# Editing a minibinder against ribonuclease VapC

A lone phenylalanine stands out among the alanines, leucines and charged residues of a mostly helical site on the bacterial ribonuclease VapC. Facing it are two helices of a 74-residue minibinder.

Target sequence: MIIDTSAVAAILLDEPDMARFAELIAGADCRLMSTAAVPELTMVIEARLGAQGVEDVDRFIEEAAITLIPFDAVQLAMAREAWRRFGKGRRHPAKLNFGDCIAYALSKTSGLPLLFKGDDFARTDVIPA

Starting binder: NNRPLNPAERAEVERQLDRLRAVLAQLLLRYADLMKQRDASGGPRGAEVDRQKATVERQLKENASAQRAALARL

Predicted starting complex, target first:
């Protein structure tokens, strides 16, 4: 599965649905995240937990055995297409932001389902995990 | 050389994987809780939480290794 930053943030920030995300992550045969998504996760966690939260991101990725996939030119093309079709400010109801386009691109180019929180990805053609 | 599993052997490995995944979910939740406790702690309490974190880290690695071995049998 491809893991969006929202799923990891739910666990690290103790959100009400964190147990569901931990179970889904634990049940996966493989756990992938884009290298380009990690800066976004780091910024979100640091804003809430401070500098110590940055180390928590690194330790969680390591201990949950999340494989980081380099962001490449094929993913770049797909992320730009995601923005064109589903980007915030388009007439499409999905309203994907920058980080959403990164996670979408890895999910589409890998053919793997995406684990996410919220409604925006559900309004795209991504396969939900 | 690993031989193909018969249906009963496959079912046993699949049950083992289910148990390992349930344990993994609990370990991930425990680890996230310990990280929060560590962020709120210092001195002797921080050192105690660090020892508990190290125990969970070892259990996570053992779980990952056991899952990899079970998946290789399928």
């Amino acid at each position: 599965m491809i893991i969006d930053t929202s799923a990891v943030a739910a666990i690290l920030l103790d959100e009400p649905d964190m147990a569901r995300f931990a179970e889904l992550i634990a049940g996966a045969d493989c756990r992938l995240m884009s290298t380009a998504a990690v800066p976004e996760l780091t910024m979100v966690i640091e804003a809430r937990l401070g500098a110590q939260g940055v180390e928590d991101v690194d330790r969680f990725i390591e201990e949950a055995a999340i494989t980081l996939i380099p962001f490449d030119a094929v993913q770049l093309a797909m992320a730009r297409e995601a923005w064109r079709r589903f980007g915030k400010g388009r007439r499409h109801p999905a309203k994907l932001n920058f980080g959403d386009c990164i996670a979408y691109a890895l999910s589409k180019t890998s053919g793997l389902p995406l684990l996410f929180k919220g409604d925006d990805f559900a309004r795209t053609d991504v396969i939900p995990a | 050389n690993n031989r193909p599993l018969n249906p009963a052997e496959r079912a046993e490995v699949e049950r083992q994987l289910d148990r390992l995944r349930a344990v993994l979910a609990q370990l991930l939740l425990r680890y996230a809780d310990l990280m929060k406790q560590r962020d709120a702690s210092g001195g002797p309490r921080g050192a105690e939480v660090d020892r508990q974190k190290a125990t969970v880290e070892r259990q996570l690695k053992e779980n990952a290794s056991a899952q990899r071995a079970a998946l290789a049998r399928l």

All structures and changes in binding here are computed, not measured. Each variant is compared with its parent, the best design so far.

## L24I

Could you check whether L24I gives VapC a stronger partner? No, a far weaker one is predicted. Leu24, on the binder's first helix, rests against target Ala26, whereas the isoleucine variant cannot be placed reliably. Branching near the backbone may fit poorly in this parent, which is kept.

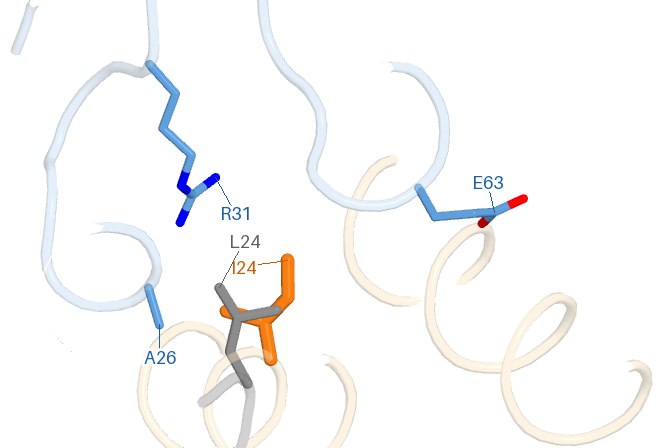
L24I beside target Ala26, Arg31 and Glu63, with the old side chain gray, the new one orange and target residues blue. Here and below, any dashes link polar atoms that lie close in one sampled model; the text counts only contacts that most of the models share.

## E57Y

What is the net effect of E57Y? A predicted loss in binding. On the second helix, Glu57 forms a salt bridge with target Arg59 while lying near like-charged Glu63. Tyrosine touches both, but losing the bridge seems to outweigh new contacts at binder Tyr31 and Ala32. Glu57 stays.

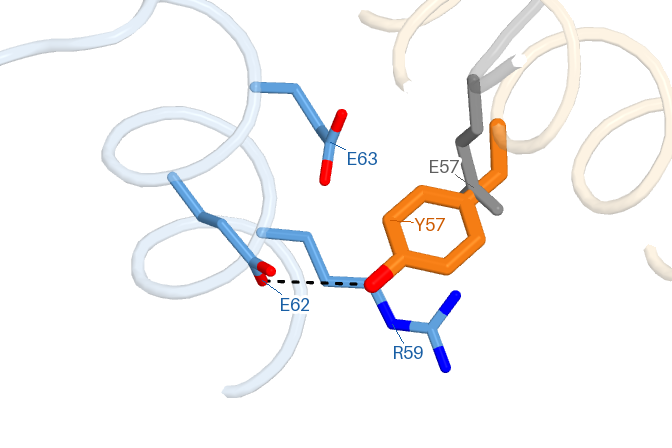
E57Y with target Arg59, Glu62 and Glu63.

## K53Y

Is K53Y an upgrade? Yes, a predicted upgrade. Lys53, on the second helix, has no stable partner. Tyrosine only grazes target Arg59, but binder Met35 now reaches that arginine and binder Lys61 meets target Glu63, so the benefit may be indirect. This variant becomes the parent.

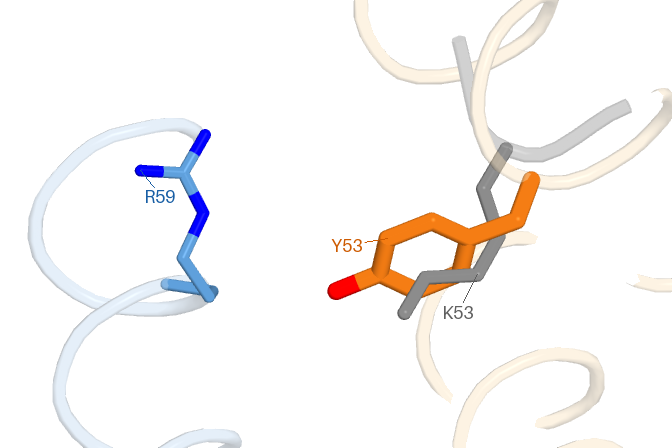
K53Y with target Arg59.

## M35V

Does M35V make the binder less effective? Yes, modelled binding is much poorer. Met35 stretches from the first helix across target Asp56, Arg59 and Phe60. Valine retains only Asp56, probably because it is too short to span the patch. Met35 stays.

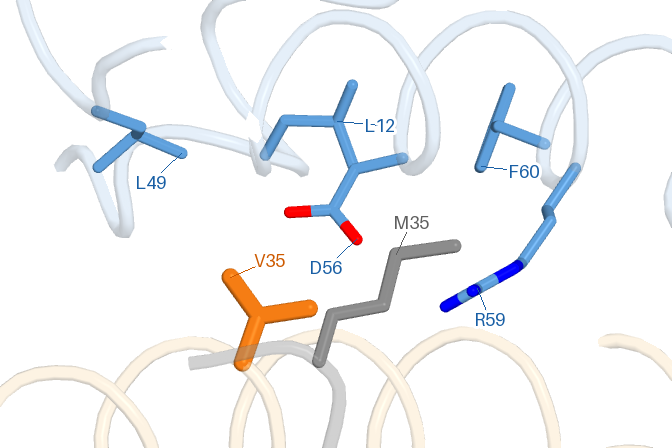
M35V with target Leu12, Leu49, Asp56, Arg59 and Phe60.

## R21A

Is R21A likely to gain or lose affinity? Neither; predicted affinity holds. Arg21, on the first helix, lies over target Ala26 and Gly27 and pairs with Asp29. Alanine merely brushes the first two, suggesting that the salt bridge adds little. The parent is retained.

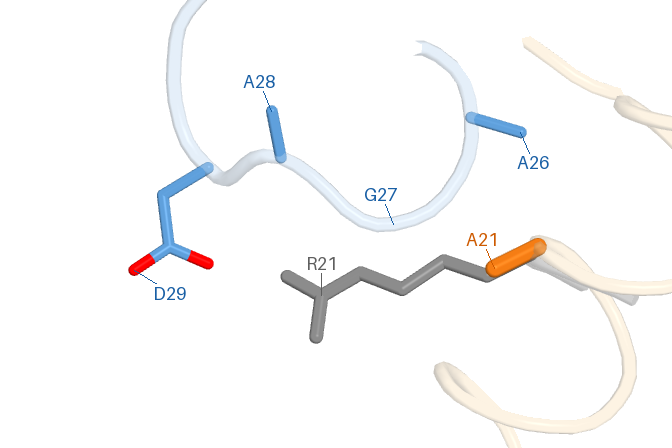
R21A with target Ala26, Gly27, Ala28 and Asp29.

## D39L

May I ask whether D39L is bad news for binding? The prediction is neither good nor bad. Asp39, on the first helix, touches target Gln52 and sits near negatively charged Asp56. Leucine removes that like-charge pairing and adds target Leu49, apparently too little to matter. The edit is set aside.

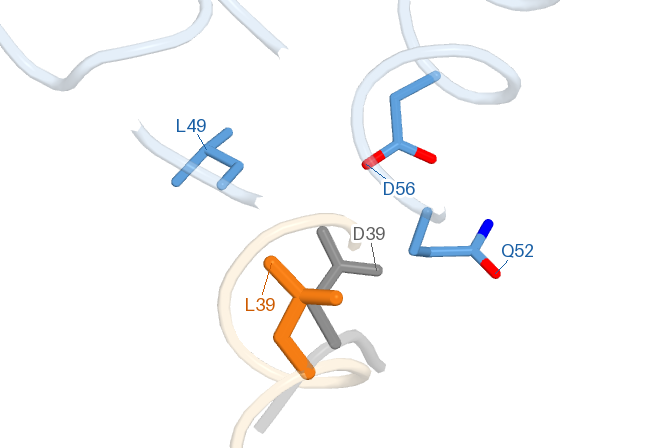
D39L with target Leu49, Gln52 and Asp56.

## E57Y alongside Tyr53

Does E57Y give VapC a stronger partner when the parent carries Tyr53? No, a much weaker one is expected. Binder Glu57's salt bridge to target Arg59 is removed, and no dependable binding arrangement emerges. The charge pair again appears valuable, and the parent keeps it.

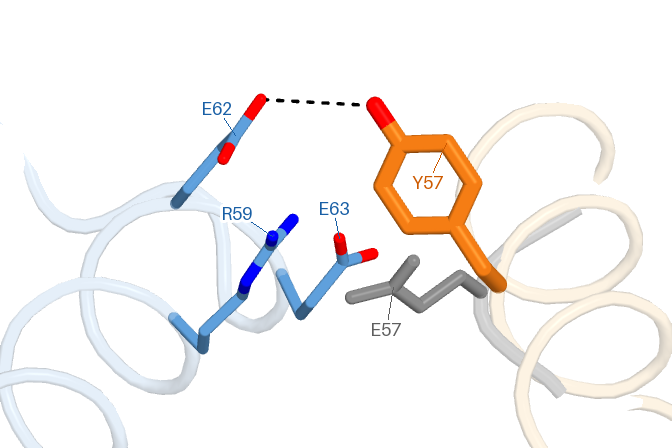
E57Y near target Arg59, Glu62 and Glu63.

## R21V

What does R21V do to binding overall? It brings a large computed loss. The binder relocates, with Val21 against target Trp83 and Phe98 instead of Ala26, Gly27 and Asp29. Since alanine is tolerated, losing arginine's contacts does not explain this. Arg21 remains.

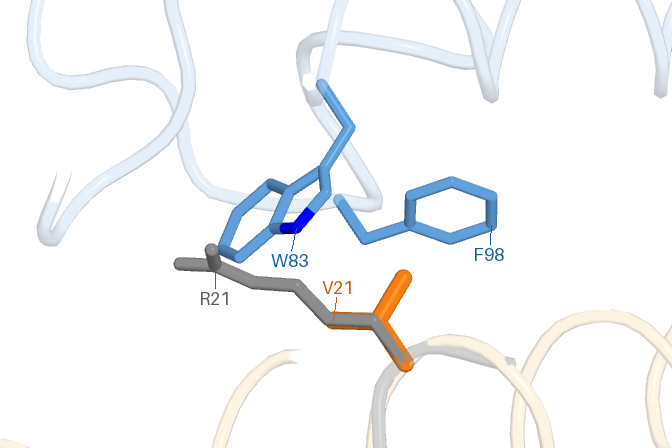
R21V with target Trp83 and Phe98, the old binder overlaid on the new pose.

## Y53N

Does Y53N count as an upgrade? No, a steep predicted downgrade. Asparagine gives up tyrosine's light touch on target Arg59, while binder Met35 and Lys61 lose their packing against target Arg59 and Glu63, respectively. The ring plausibly supports its neighbors, and it stays.

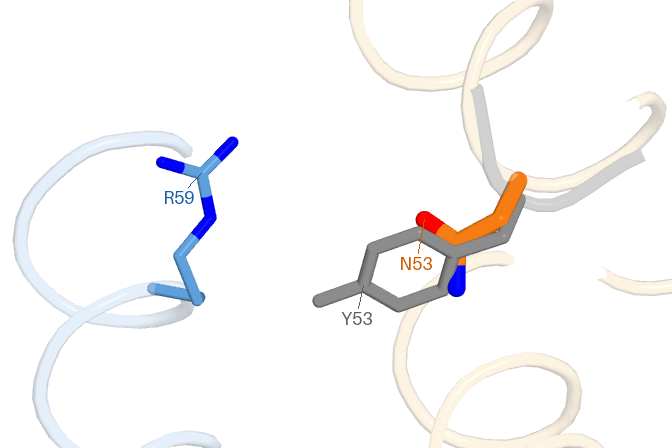
Y53N with target Arg59.

## A25L and L60M

Do A25L and L60M together render the binder less effective? Yes, far less, by prediction. In the parent, first-helix Ala25 meets target Glu23 and second-helix Leu60 meets target Glu63. The variant has no convincing placement. Crowding is possible, but neither edit can be singled out, and both are dropped.

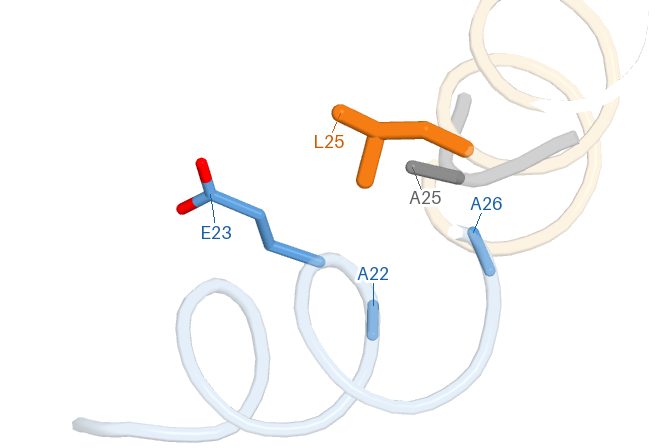
A25L with target Ala22, Glu23 and Ala26.

## L28E

Should L28E be expected to gain or lose affinity? To lose a great deal, the modelling suggests. Leu28, on the first helix, nestles against target Phe60 and Ala64. With glutamate the binder's position becomes uncertain, probably because burying a charge against nonpolar groups is costly. Leu28 stays.

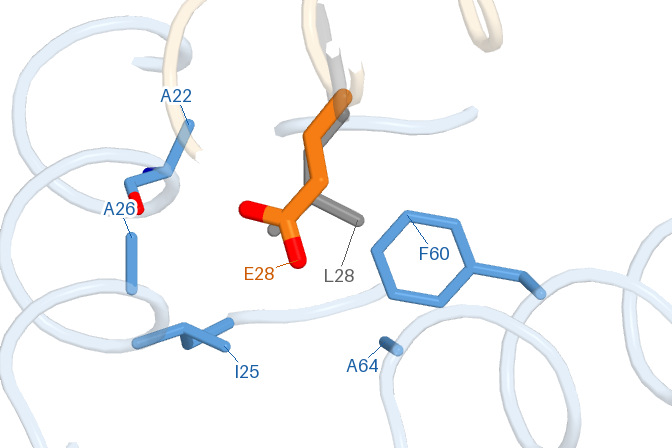
L28E overlaid on the earlier design's pose, with target Ala22, Ile25, Ala26, Phe60 and Ala64.

## A25Y

Is A25Y bad news? Yes, very bad news for predicted binding. Binder Ala25 fits against target Glu23, but the tyrosine variant finds no reliable fit. A bulky ring may hold the facing helices apart. The parent stands.

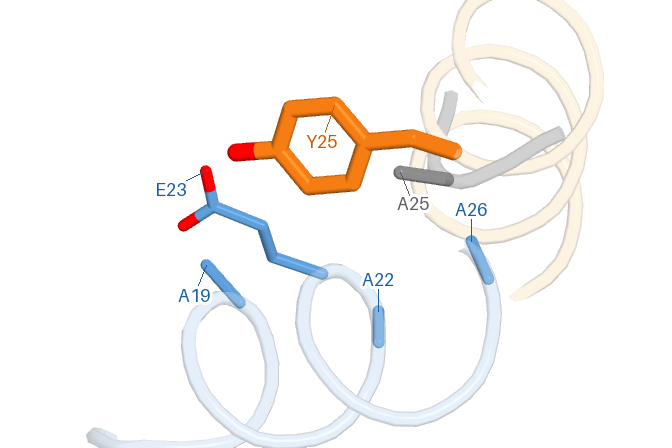
A25Y with target Ala19, Ala22, Glu23 and Ala26.

## D39R

Would you check whether D39R offers VapC a stronger partner? Yes, a stronger one is predicted. Arginine keeps target Gln52, reaches Leu49 and forms a salt bridge with Asp56, though binder Lys36 loses its packing against target Asp14. Leucine reaches Leu49 without benefit, so the bridge probably makes the difference. This becomes the parent.

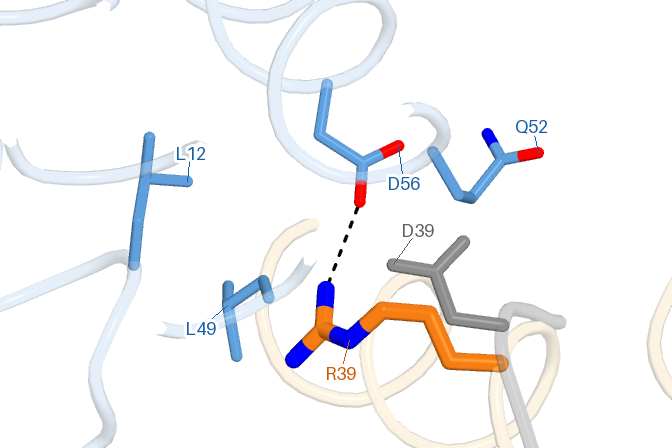
D39R with target Leu12, Leu49, Gln52 and Asp56.

## L24F and L60K

What is the net effect of combining L24F and L60K? A loss in modelled binding. Phe24 keeps target Ala26 and adds target Ala64, and Lys60 touches target Glu63 as leucine does. However, binder Lys61 loses a salt bridge to Glu63, which may contribute. The edits' effects cannot be separated, and neither is kept.

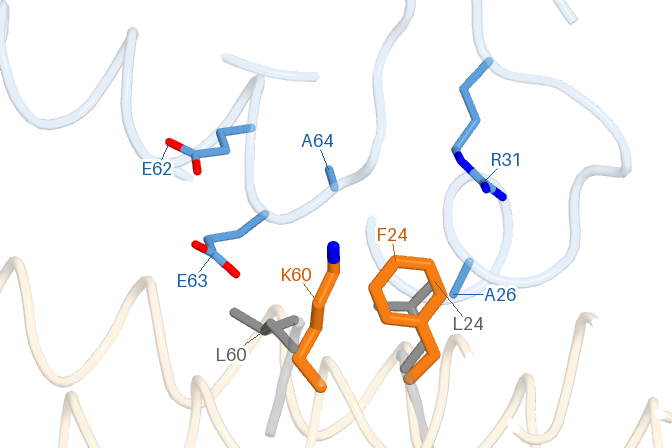
L24F and L60K with target Ala26, Arg31, Glu62, Glu63 and Ala64.

## M35D

Does M35D leave the binder less effective? Yes, predicted binding falls sharply. The binder shifts, trading methionine's contacts with target Asp56, Arg59 and Phe60 for a hydrogen bond to target Thr67. A short acid probably suits neither Phe60's ring nor Asp56's charge. Met35 remains.

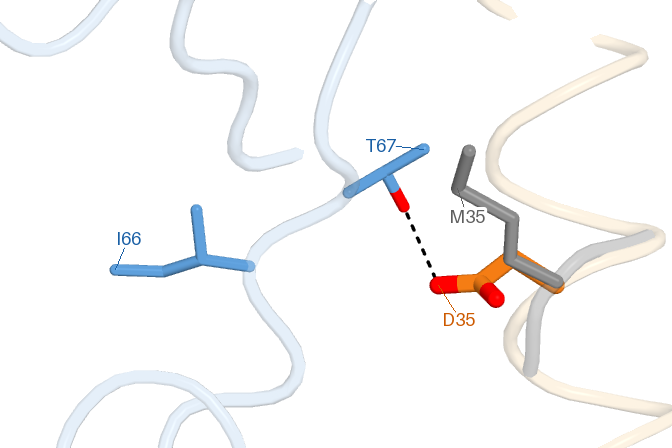
M35D with target Ile66 and Thr67, the old binder overlaid on the new pose.

## A25V

Will A25V gain or lose affinity? Probably neither, as computed binding holds. Valine keeps alanine's contact with target Glu23 and adds Ala26, suggesting room for modest growth but little reward. The parent keeps Ala25.

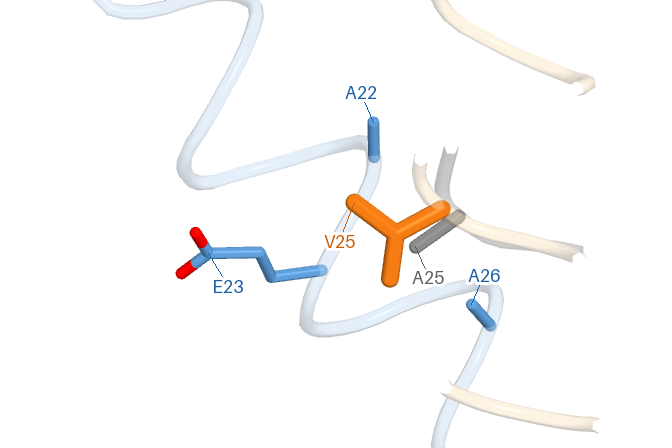
A25V with target Ala22, Glu23 and Ala26.

## Y31F

May I ask if Y31F spells bad news? Neither bad nor good is predicted. Tyr31, on the first helix, lies against target Arg59, Phe60 and Glu63. Phenylalanine retains Arg59 and Glu63, and the hydroxyl appears dispensable. The parent is unchanged.

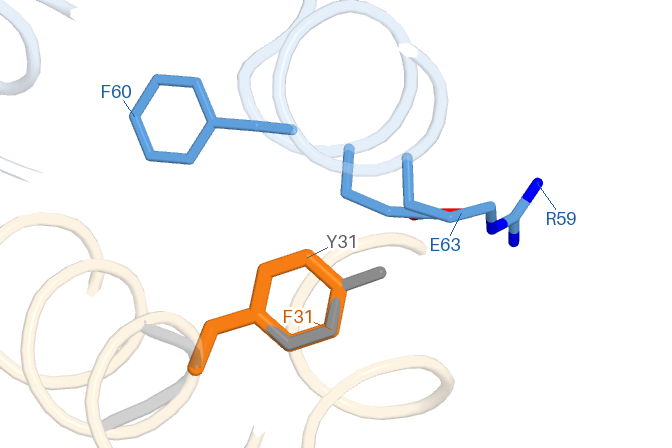
Y31F with target Arg59, Phe60 and Glu63.

## L24I and A64F

Do L24I and A64F together give VapC a stronger partner? Yes, the prediction is stronger, and both are kept. Ile24 preserves leucine's contact with target Ala26. On the second helix, binder Ala64 has no lasting contact, whereas Phe64 covers target Arg31, Ala64 and Ala65.

Binder Arg21 and Gln67 gain hydrogen bonds to the target backbone at Glu23 and Ala26, respectively, and binder Leu28 reaches target Ile25. Arg21's bridge to target Asp29 goes, as does binder Leu60's contact with target Glu63. L24I alone fares badly in the starting design, hinting that Phe64 helps, but no variant isolates it.

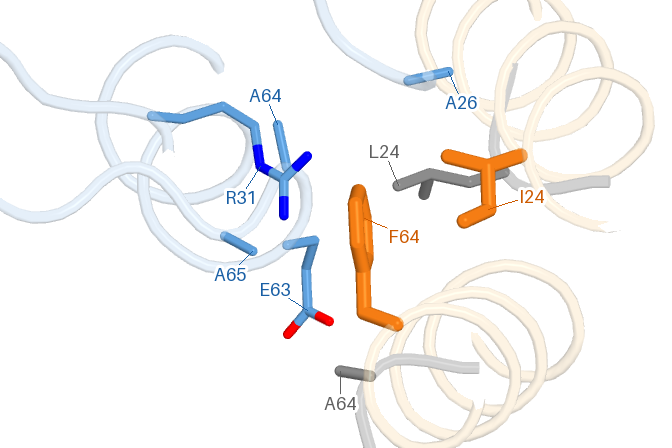
A64F and L24I with target Ala26, Arg31, Glu63, Ala64 and Ala65.

## The resulting design

Which design ranks highest? The one carrying L24I, D39R, K53Y and A64F, predicted to bind far better than the start, with a confidently modelled interface.

Final binder: NNRPLNPAERAEVERQLDRLRAVIAQLLLRYADLMKQRRASGGPRGAEVDRQYATVERQLKENFSAQRAALARL

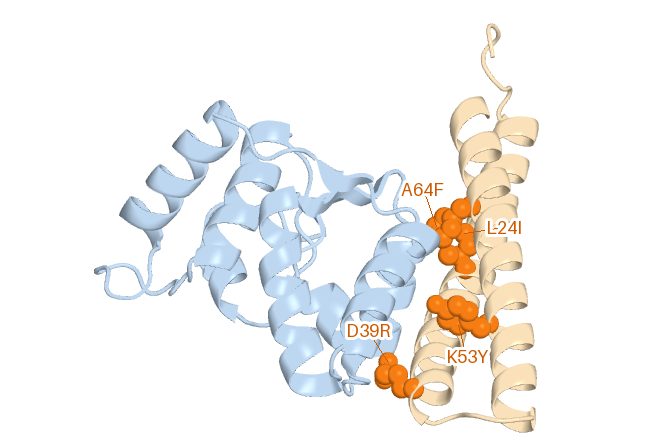
The final complex, with the target pale blue, the binder pale orange and side chains that differ from the start as orange spheres.

## What does VapC want from a binder?

The predictions favor a nonpolar center around target Phe60: leucine at binder position 28, an aromatic ring at 31 and long, flexible methionine at 35. Around it they favor complementary charges, with binder Arg39 facing target Asp56 and binder Glu57 facing target Arg59. Binder Tyr53 appears to support this region, and Ile24 with Phe64 is favored as a pair.

Binder position 25 is best kept small, as alanine or valine, while 21 accepts arginine or alanine. The predictions discourage acids at 28 or 35, valine at 21 or 35, tyrosine at 25 or 57, asparagine at 53, and isoleucine at 24 on its own.